Target, small ribosomal subunit protein bS20 from Anaplasma marginale: MPNHSSAKKMVRVIKERTFSNRVRKSRVRNSVKKFLAVLESKGHLEDAVTAFRAAESNIHKCVNKGVMHRNTAARKVKSLAAKLKAFDLSLQGTST

Starting binder, a nanobody (VHH): QVQLAESGGGLVQAGGSLRLSCAASGRTKDIVSMGWFRQAPGKERDFVAGIILYVGLPYYADSVKGRFTITRDNYKNTLYLQMDSLKPEDTAVYYCKGHLLASRGEEADFVWGQGTLVTVSS

Backbone model:
């Protein structure tokens, strides 16, 4: 049976990790939302690239902290990258 | 101001390989993405391959996937298109295109090279 001091420390560490993980997931969600908004509003490619890099960075941070599986992160980044490629191509077709 | 100059076109037998180059000069930091387009006689200019420079993200038309490779040398400001397993239907004038930064409230700006002819014989 763990001593009382050890059990109290473990509960506090778990609570702090749970909150930090929630913040990390929220940053991913918000940066992906911003990226998609740039695409939807037909913003400039450079803004879309900046937003993509922010989302990618937040996703990698989740992997590094064990919040997201590497394979899940790879699929998410691939999906965002596909949207960025399609956006670039669509802008190139608007003038000759 | 940005200028693009293509080179490396020529005559090649079907199944052969060719490497195109596109040298960028001037305000090259204004380039956000670059790509290759081609125009066969009597046809519209079609997308071949592109790359988004800051993320190094290449993408291809379905007709060239697995046969063509786009790469860039950032230090030389040169875009390459390695074309392998060439087919007669790849015959076209190949154009390099740059997608440039735009100021807030301005339209996106593009620049084209002069083109380089690729002929693939049977």
């Amino acid at each position: 049976m763990p001593n009382h001091s050890s059990a109290k420390k473990m509960v506090r560490v778990i609570k702090e990790r749970t909150f930090s993980n929630r913040v990390r997931k929220s940053r991913v969600r918000n940066s992906v939302k911003k990226f998609l908004a740039v695409l939807e509003s037909k913003g400039h490619l450079e803004d879309a690239v900046t937003a993509f890099r922010a989302a990618e960075s937040n996703i990698h941070k989740c992997v590094n902290k064990g919040v997201m599986h590497r394979n899940t992160a790879a699929r998410k980044v691939k999906s965002l990258a596909a949207k960025l490629k399609a956006f670039d191509l669509s802008l190139q077709g608007t003038s000759t | 101001q940005v200028q693009l100059a293509e080179s490396g076109g020529g005559l090649v037998q079907a199944g052969g390989s060719l490497r195109l180059s596109c040298a960028a000069s001037g305000r090259t930091k204004d380039i956000v993405s670059m790509g290759w387009f081609r125009q066969a006689p009597g046809k519209e200019r079609d997308f071949v391959a592109g790359i988004i420079l800051y993320v190094g993200l290449p993408y291809y038309a379905d007709s060239v996937k697995g046969r063509f490779t786009i790469t860039r040398d950032n230090y030389k400001n040169t875009l390459y298109l390695q074309m392998d397993s060439l087919k007669p239907e790849d015959t076209a004038v190949y154009y390099c295109k740059g997608h440039l930064l735009a100021s807030r409230g301005e339209e996106a700006d593009f620049v084209w090279g002069q083109g380089t002819l690729v002929t693939v014989s049977s």

The site lay mainly on two helical stretches of the target, Leu45 to Arg53 and Ala81 to Gln92, with nearby loop residues at its edges. It mixed hydrophobic side chains, such as Val49, Phe52 and Leu84, with charged ones, such as Glu46, Lys85 and Asp88. The nanobody met it with all three complementarity-determining regions (CDRs) and part of its framework. Residues are numbered sequentially along each chain, not by an antibody scheme, and every swap was made in the binder. All structures and binding effects were computed, not measured.

## Step 1: position 110

The p.Phe110Val variant's predicted engagement with the target faded sharply. In CDR3, Phe110 had rested against target Gln92 and Ser95, whereas the valine variant could not be placed reliably. A short, branched side chain probably could not replace the ring's broad surface.

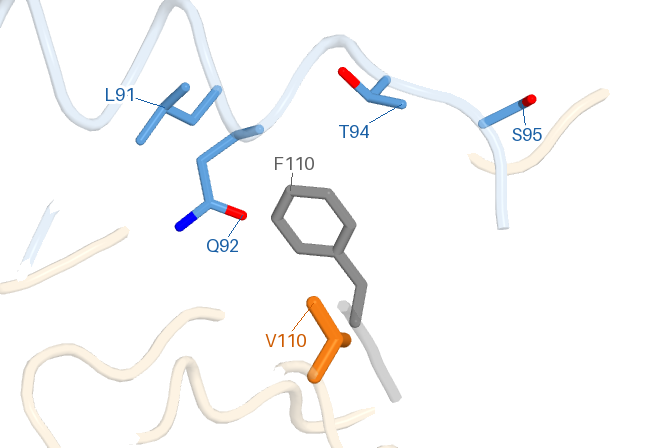
The p.Phe110Val swap, old side chain in gray and new in orange, with target Leu91, Gln92, Thr94 and Ser95 in blue. Dashes in these pictures mark polar contacts in a single prediction; the text follows the consensus of the predictions, so the two can differ.

## Step 2: position 58

The binder with p.Pro58Ile was a stronger predicted hit and became the running best. Both proline and isoleucine only grazed target Lys85. Elsewhere, binder Leu57 gained packing against target Phe52, while binder His99 lost its hydrogen bond to target Asp88 and binder Trp112 left target Thr96. Removing proline's backbone constraint may have let CDR2 settle more favorably.

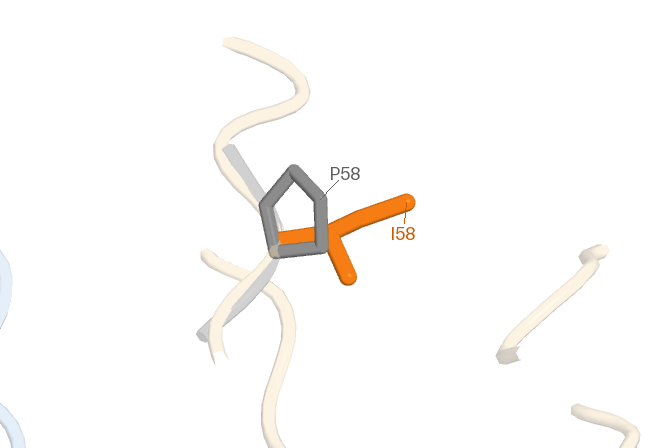
The p.Pro58Ile swap, with no target residue near enough to draw.

## Step 3: position 33

When p.Ser33Thr was modeled, the complex was severely destabilized. Ser33 in CDR1 had hydrogen-bonded to target Asp88, but the variant had no dependable binding mode. Threonine retains a hydroxyl, so its extra methyl group may have crowded the site or turned that hydroxyl away.

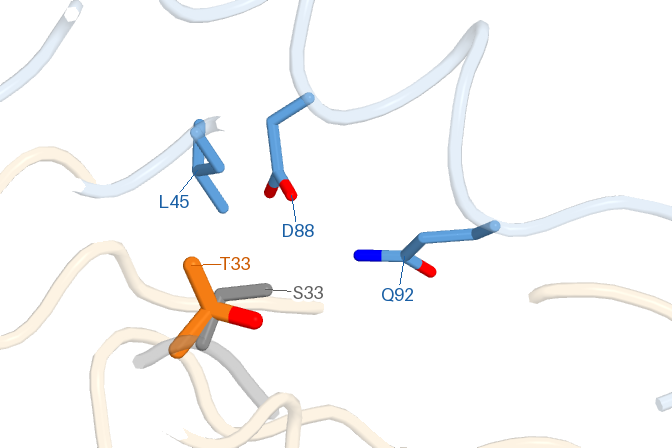
The p.Ser33Thr swap beside target Leu45, Asp88 and Gln92.

## Step 4: position 108

Incorporating p.Ala108Pro left predicted affinity about the same, and the swap was not kept. Ala108 in CDR3 had no consistent target contact, and proline merely brushed target His44, suggesting a peripheral position.

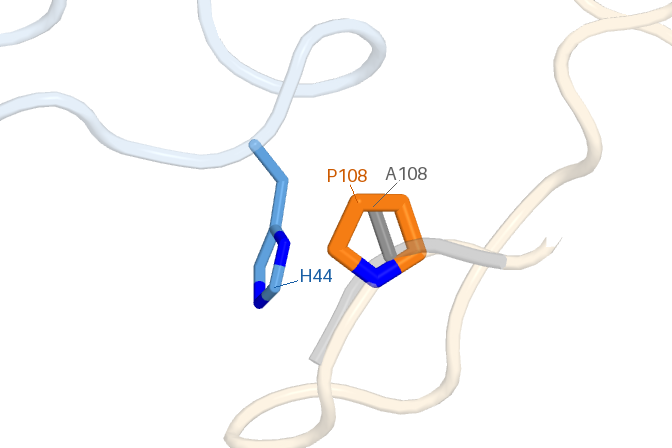
The p.Ala108Pro swap near target His44.

## Step 5: position 101

The p.Leu101Tyr variant's modeled engagement remained steady, so leucine stayed. Both side chains packed against target Glu46 from CDR3. The ring and hydroxyl were apparently accommodated without finding a new partner.

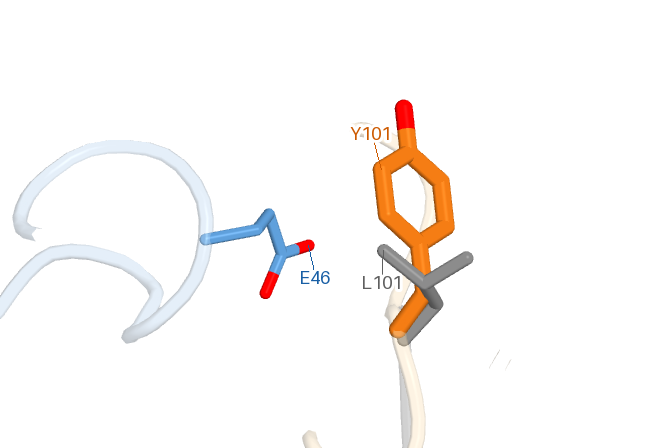
The p.Leu101Tyr swap beside target Glu46.

## Step 6: position 59

The binder with p.Tyr59Pro was a far weaker predicted hit than the running best. Tyr59 in CDR2 had lain against target Lys85, Asp88 and Leu89 and hydrogen-bonded to Asp88. Proline has neither the ring surface nor the hydroxyl for those roles, which may be why no convincing complex emerged.

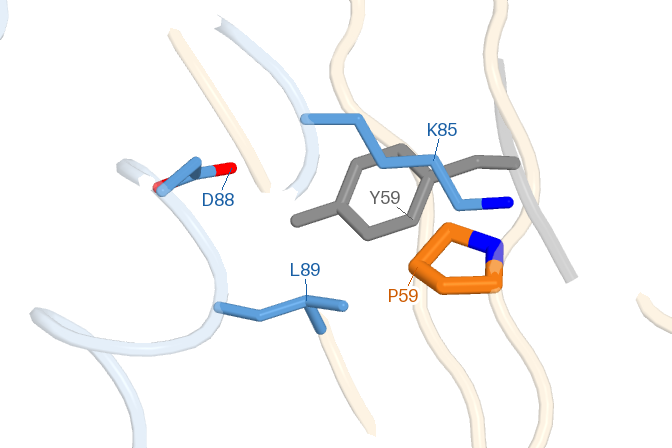
The p.Tyr59Pro swap with target Lys85, Asp88 and Leu89.

## Step 7: position 32

When p.Val32Ala was modeled, the complex was greatly destabilized. Val32 in CDR1 had packed against target Leu45 and Glu46, whereas alanine scarcely reached Leu45. The two missing methyl groups presumably left a gap against the helix.

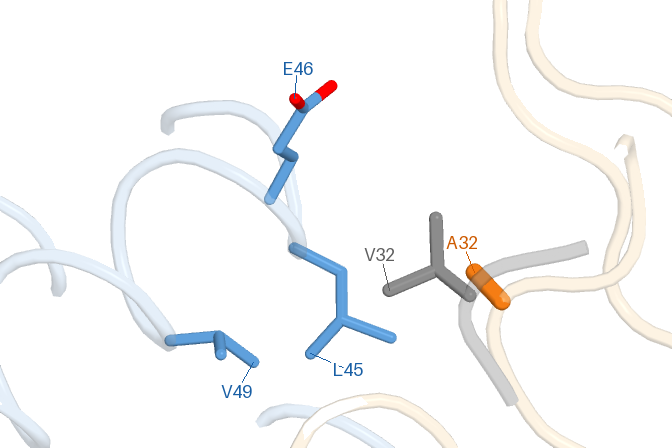
The p.Val32Ala swap facing target Leu45, Glu46 and Val49.

## Step 8: position 59

Incorporating p.Tyr59Arg steeply reduced predicted affinity and left the binder's placement uncertain. Arginine could in principle pair with target Asp88, but it would also bring positive charge near target Lys85. Its flexible chain was probably a poor substitute for tyrosine's rigid ring.

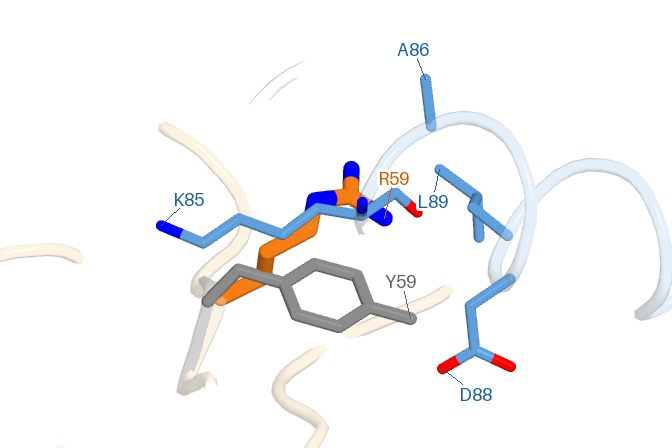
The p.Tyr59Arg variant overlaid on the earlier design's pose, with target Lys85, Ala86, Asp88 and Leu89.

## Step 9: position 58

The p.Ile58Val variant's predicted engagement was essentially unchanged, and isoleucine was retained. A backbone hydrogen bond from Val58 to target Lys85 replaced the glancing contact, without evident benefit. The similar results fitted the idea that leaving proline behind had mattered more than side-chain size.

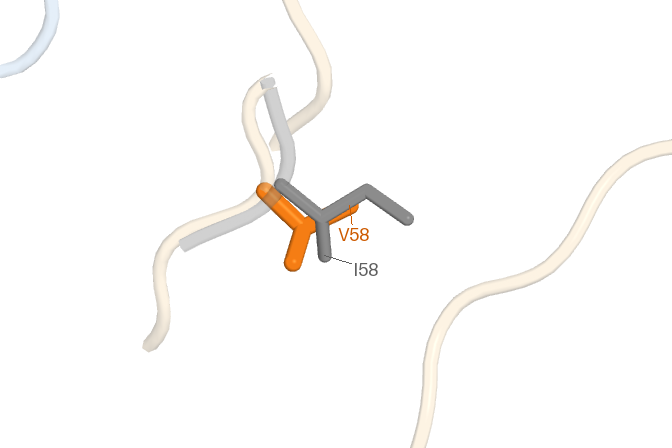
The p.Ile58Val swap, with no target residue within drawing range.

## Step 10: position 54

The binder with p.Tyr54Phe was a predicted hit comparable to the running best and was not carried forward. Tyr54 in CDR2 had packed against target Val49, while phenylalanine only skimmed Val49 and Arg53. Neither the hydroxyl nor close ring packing seemed to contribute much.

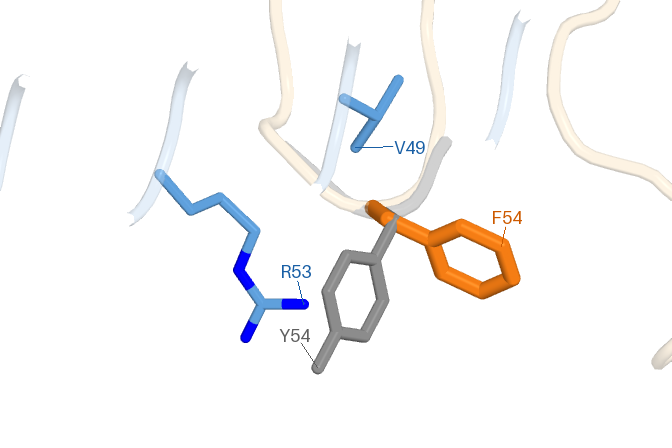
The p.Tyr54Phe swap near target Val49 and Arg53.

## Step 11: position 57

When p.Leu57Trp was modeled, the complex was heavily destabilized. Leu57 in CDR2 had nestled among target Phe52, Ala81 and Lys85, bridging the two helical stretches. The variant found no reliable fit, plausibly because the indole was too bulky for that space.

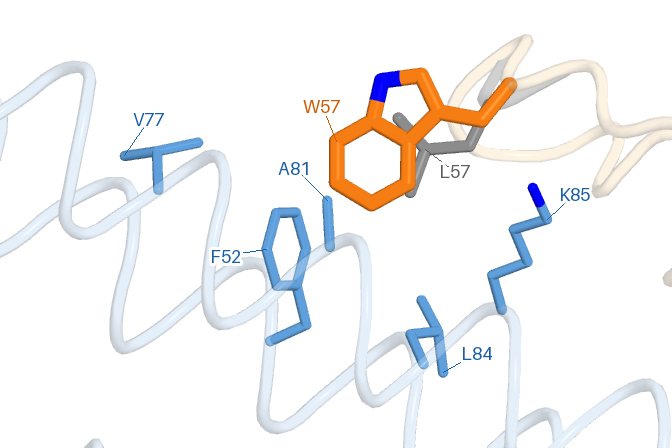
The p.Leu57Trp swap among target Phe52, Val77, Ala81, Leu84 and Lys85.

## Step 12: position 59

Incorporating p.Tyr59Gln greatly lowered predicted affinity, and the model could not settle on a complex. Glutamine can donate hydrogen bonds, but it probably lacked the reach and flat surface with which tyrosine engaged target Asp88 and its neighbors.

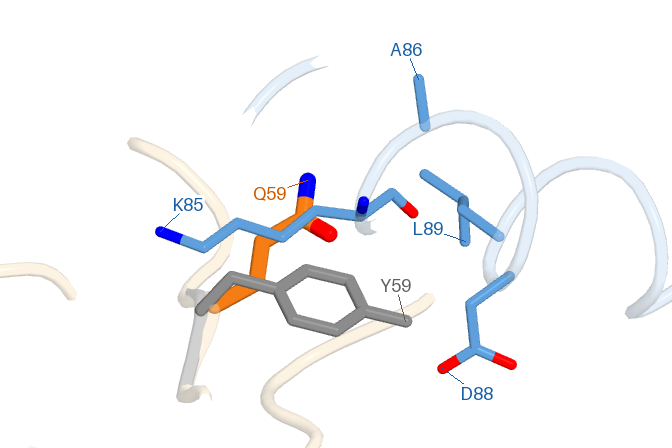
The p.Tyr59Gln variant superimposed on the earlier design's pose, with target Lys85, Ala86, Asp88 and Leu89.

## Step 13: position 52

The p.Ile52Tyr variant's predicted engagement fell away drastically. Ile52 in CDR2 had packed against target Leu84 and Asp88, whereas the variant had no trustworthy placement. The longer aromatic side chain may have overfilled a space suited to a compact aliphatic one.

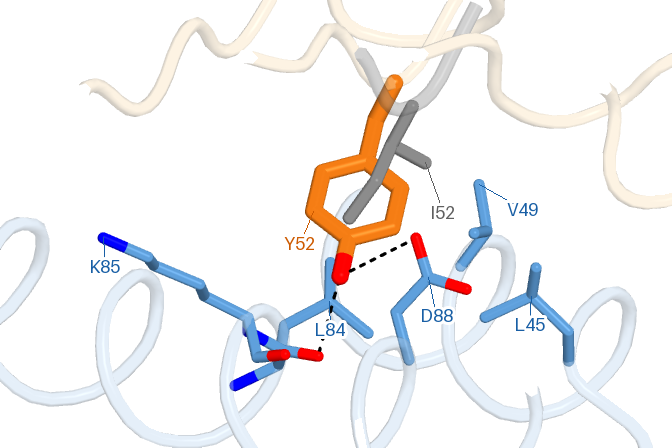
The p.Ile52Tyr swap among target Leu45, Val49, Leu84, Lys85 and Asp88.

## Step 14: position 52

The binder with p.Ile52Arg was a much weaker predicted hit than the running best, again without a well-defined complex. Despite the nearby negative charge of target Asp88, a long, charged side chain probably suited the hydrophobic contact with target Leu84 poorly.

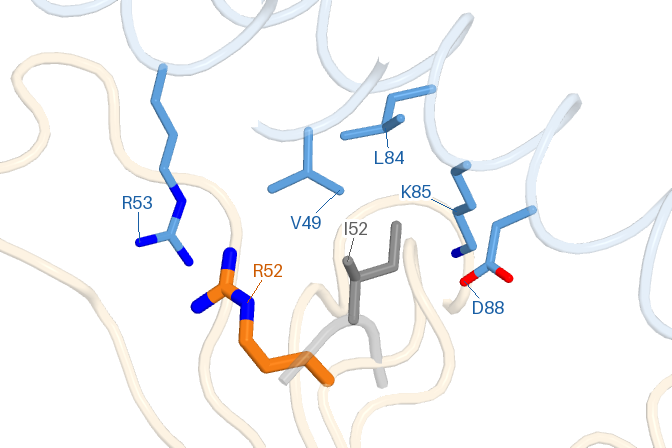
The p.Ile52Arg swap with target Val49, Arg53, Leu84, Lys85 and Asp88.

## Step 15: position 52

When p.Ile52Pro was modeled, the complex was profoundly destabilized and its arrangement became uncertain. Proline is compact, so excess bulk could not explain every loss here. It may have fallen short of target Leu84 or distorted the CDR2 backbone, suggesting that isoleucine's particular shape mattered.

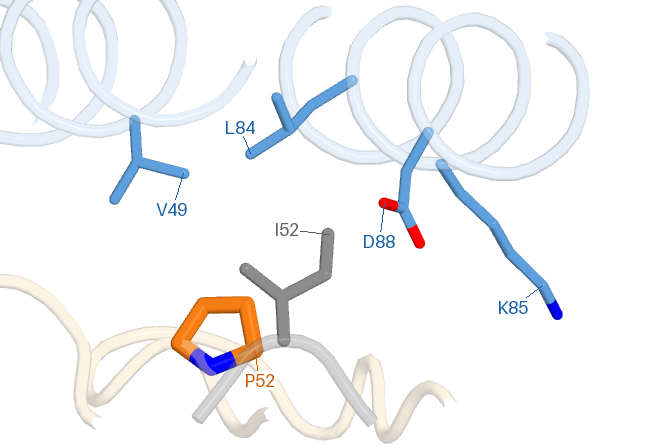
The p.Ile52Pro swap near target Val49, Leu84, Lys85 and Asp88.

## Step 16: position 59

Incorporating p.Tyr59Ile cut predicted affinity sharply, leaving no credible binding mode. Isoleucine offered hydrophobic surface but no hydroxyl for target Asp88. Together, the proline, arginine, glutamine and isoleucine variants suggested a need for tyrosine's combination of ring and hydroxyl, although none separated the two contributions.

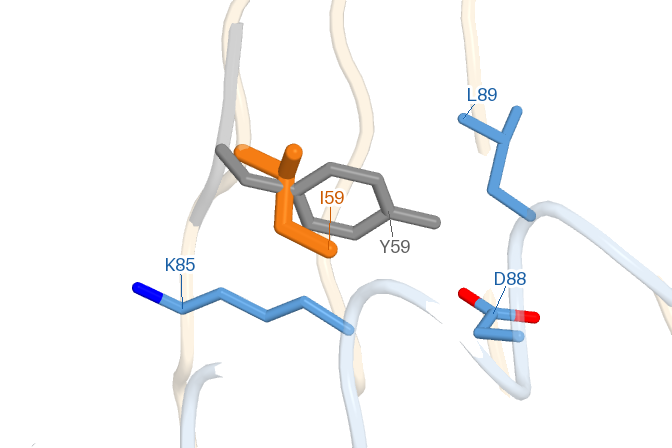
The p.Tyr59Ile variant laid over the earlier design's pose, with target Lys85, Asp88 and Leu89.

## Step 17: position 54

The p.Tyr54Arg variant's predicted engagement intensified, making it the running best, with Ile58 retained. Arginine preserved the packing against target Val49 and added a hydrogen bond to target Thr50. This polar contact, which neither aromatic residue had made, may have outweighed repulsion from the nearby target Arg53.

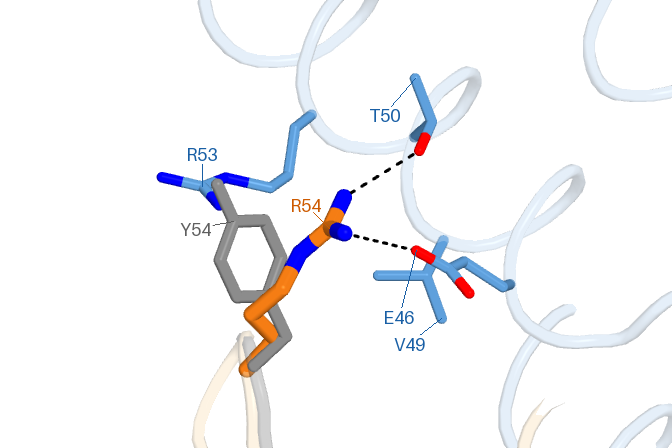
The p.Tyr54Arg swap with target Glu46, Val49, Thr50 and Arg53.

## Step 18: position 33

The binder with p.Ser33Gly was a far weaker predicted hit than the running best. The hydrogen bond to target Asp88 disappeared, glycine made no lasting contact, and the nanobody adopted a different pose. With the threonine result, this suggested that a small, precisely placed hydroxyl helped orient the binder.

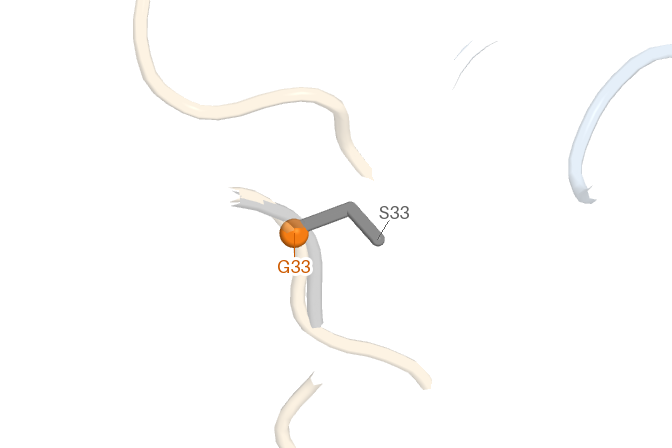
The p.Ser33Gly swap, with the old binder laid onto the new pose and no target residue close enough to draw.

## Step 19: position 99

When p.His99Leu was modeled, the complex was stabilized, and the swap was kept. Both residues packed against target Leu45 and Leu91 from CDR3. Histidine had lost its hydrogen bond to target Asp88 in step 2, so a nonpolar side chain probably suited these leucines better at little cost. Binder Tyr59 also gained a hydrogen bond to the backbone of target Leu89.

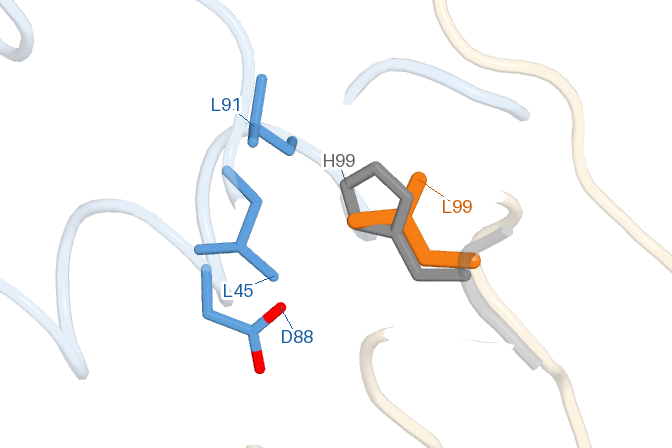
The p.His99Leu swap beside target Leu45, Asp88 and Leu91.

## The resulting design

The best design overall combined p.Pro58Ile, p.Tyr54Arg and p.His99Leu: QVQLAESGGGLVQAGGSLRLSCAASGRTKDIVSMGWFRQAPGKERDFVAGIILRVGLIYYADSVKGRFTITRDNYKNTLYLQMDSLKPEDTAVYYCKGLLLASRGEEADFVWGQGTLVTVSS

It was predicted to bind far better than the starting nanobody, with a confidently modeled interface. In this complex, binder Arg54 also formed a salt bridge with target Glu46, and binder Ser33 hydrogen-bonded to both target Asp88 and Gln92.

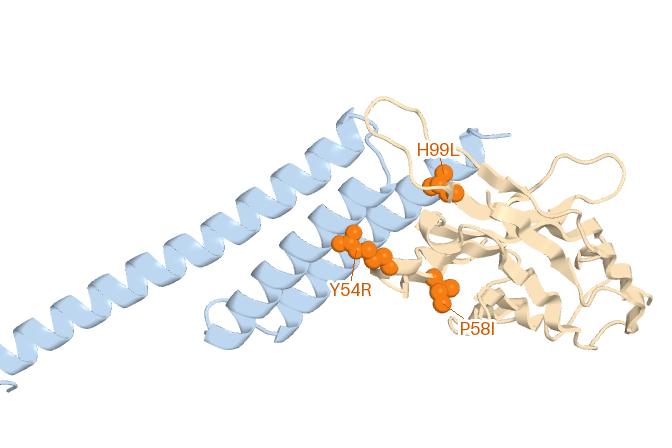
The whole final complex, with the target in pale blue, the binder in pale orange and the side chains changed from the start as orange spheres.

## What the predictions favored

The predictions favored two binder hydroxyls directed at target Asp88: a small serine at position 33 and a tyrosine at 59, whose ring also covered target Lys85 and Leu89. They also favored closely fitted hydrophobic side chains, with binder Val32 against target Leu45, Ile52 against target Leu84, Leu57 against target Phe52 and Ala81, and Leu99 against target Leu45 and Leu91. The ring of binder Phe110 covered target Leu91, Gln92 and Ser95. Binder position 54 did best with arginine, long and polar enough to reach target Thr50 and Glu46, while 58 preferred isoleucine or valine to proline. Positions 101 and 108 tolerated the single alternative tried at each.

The changes to avoid, according to the predictions, were shrinking binder Val32 or Phe110, enlarging Leu57, putting bulk, charge or proline in place of Ile52, and replacing Ser33 or Tyr59.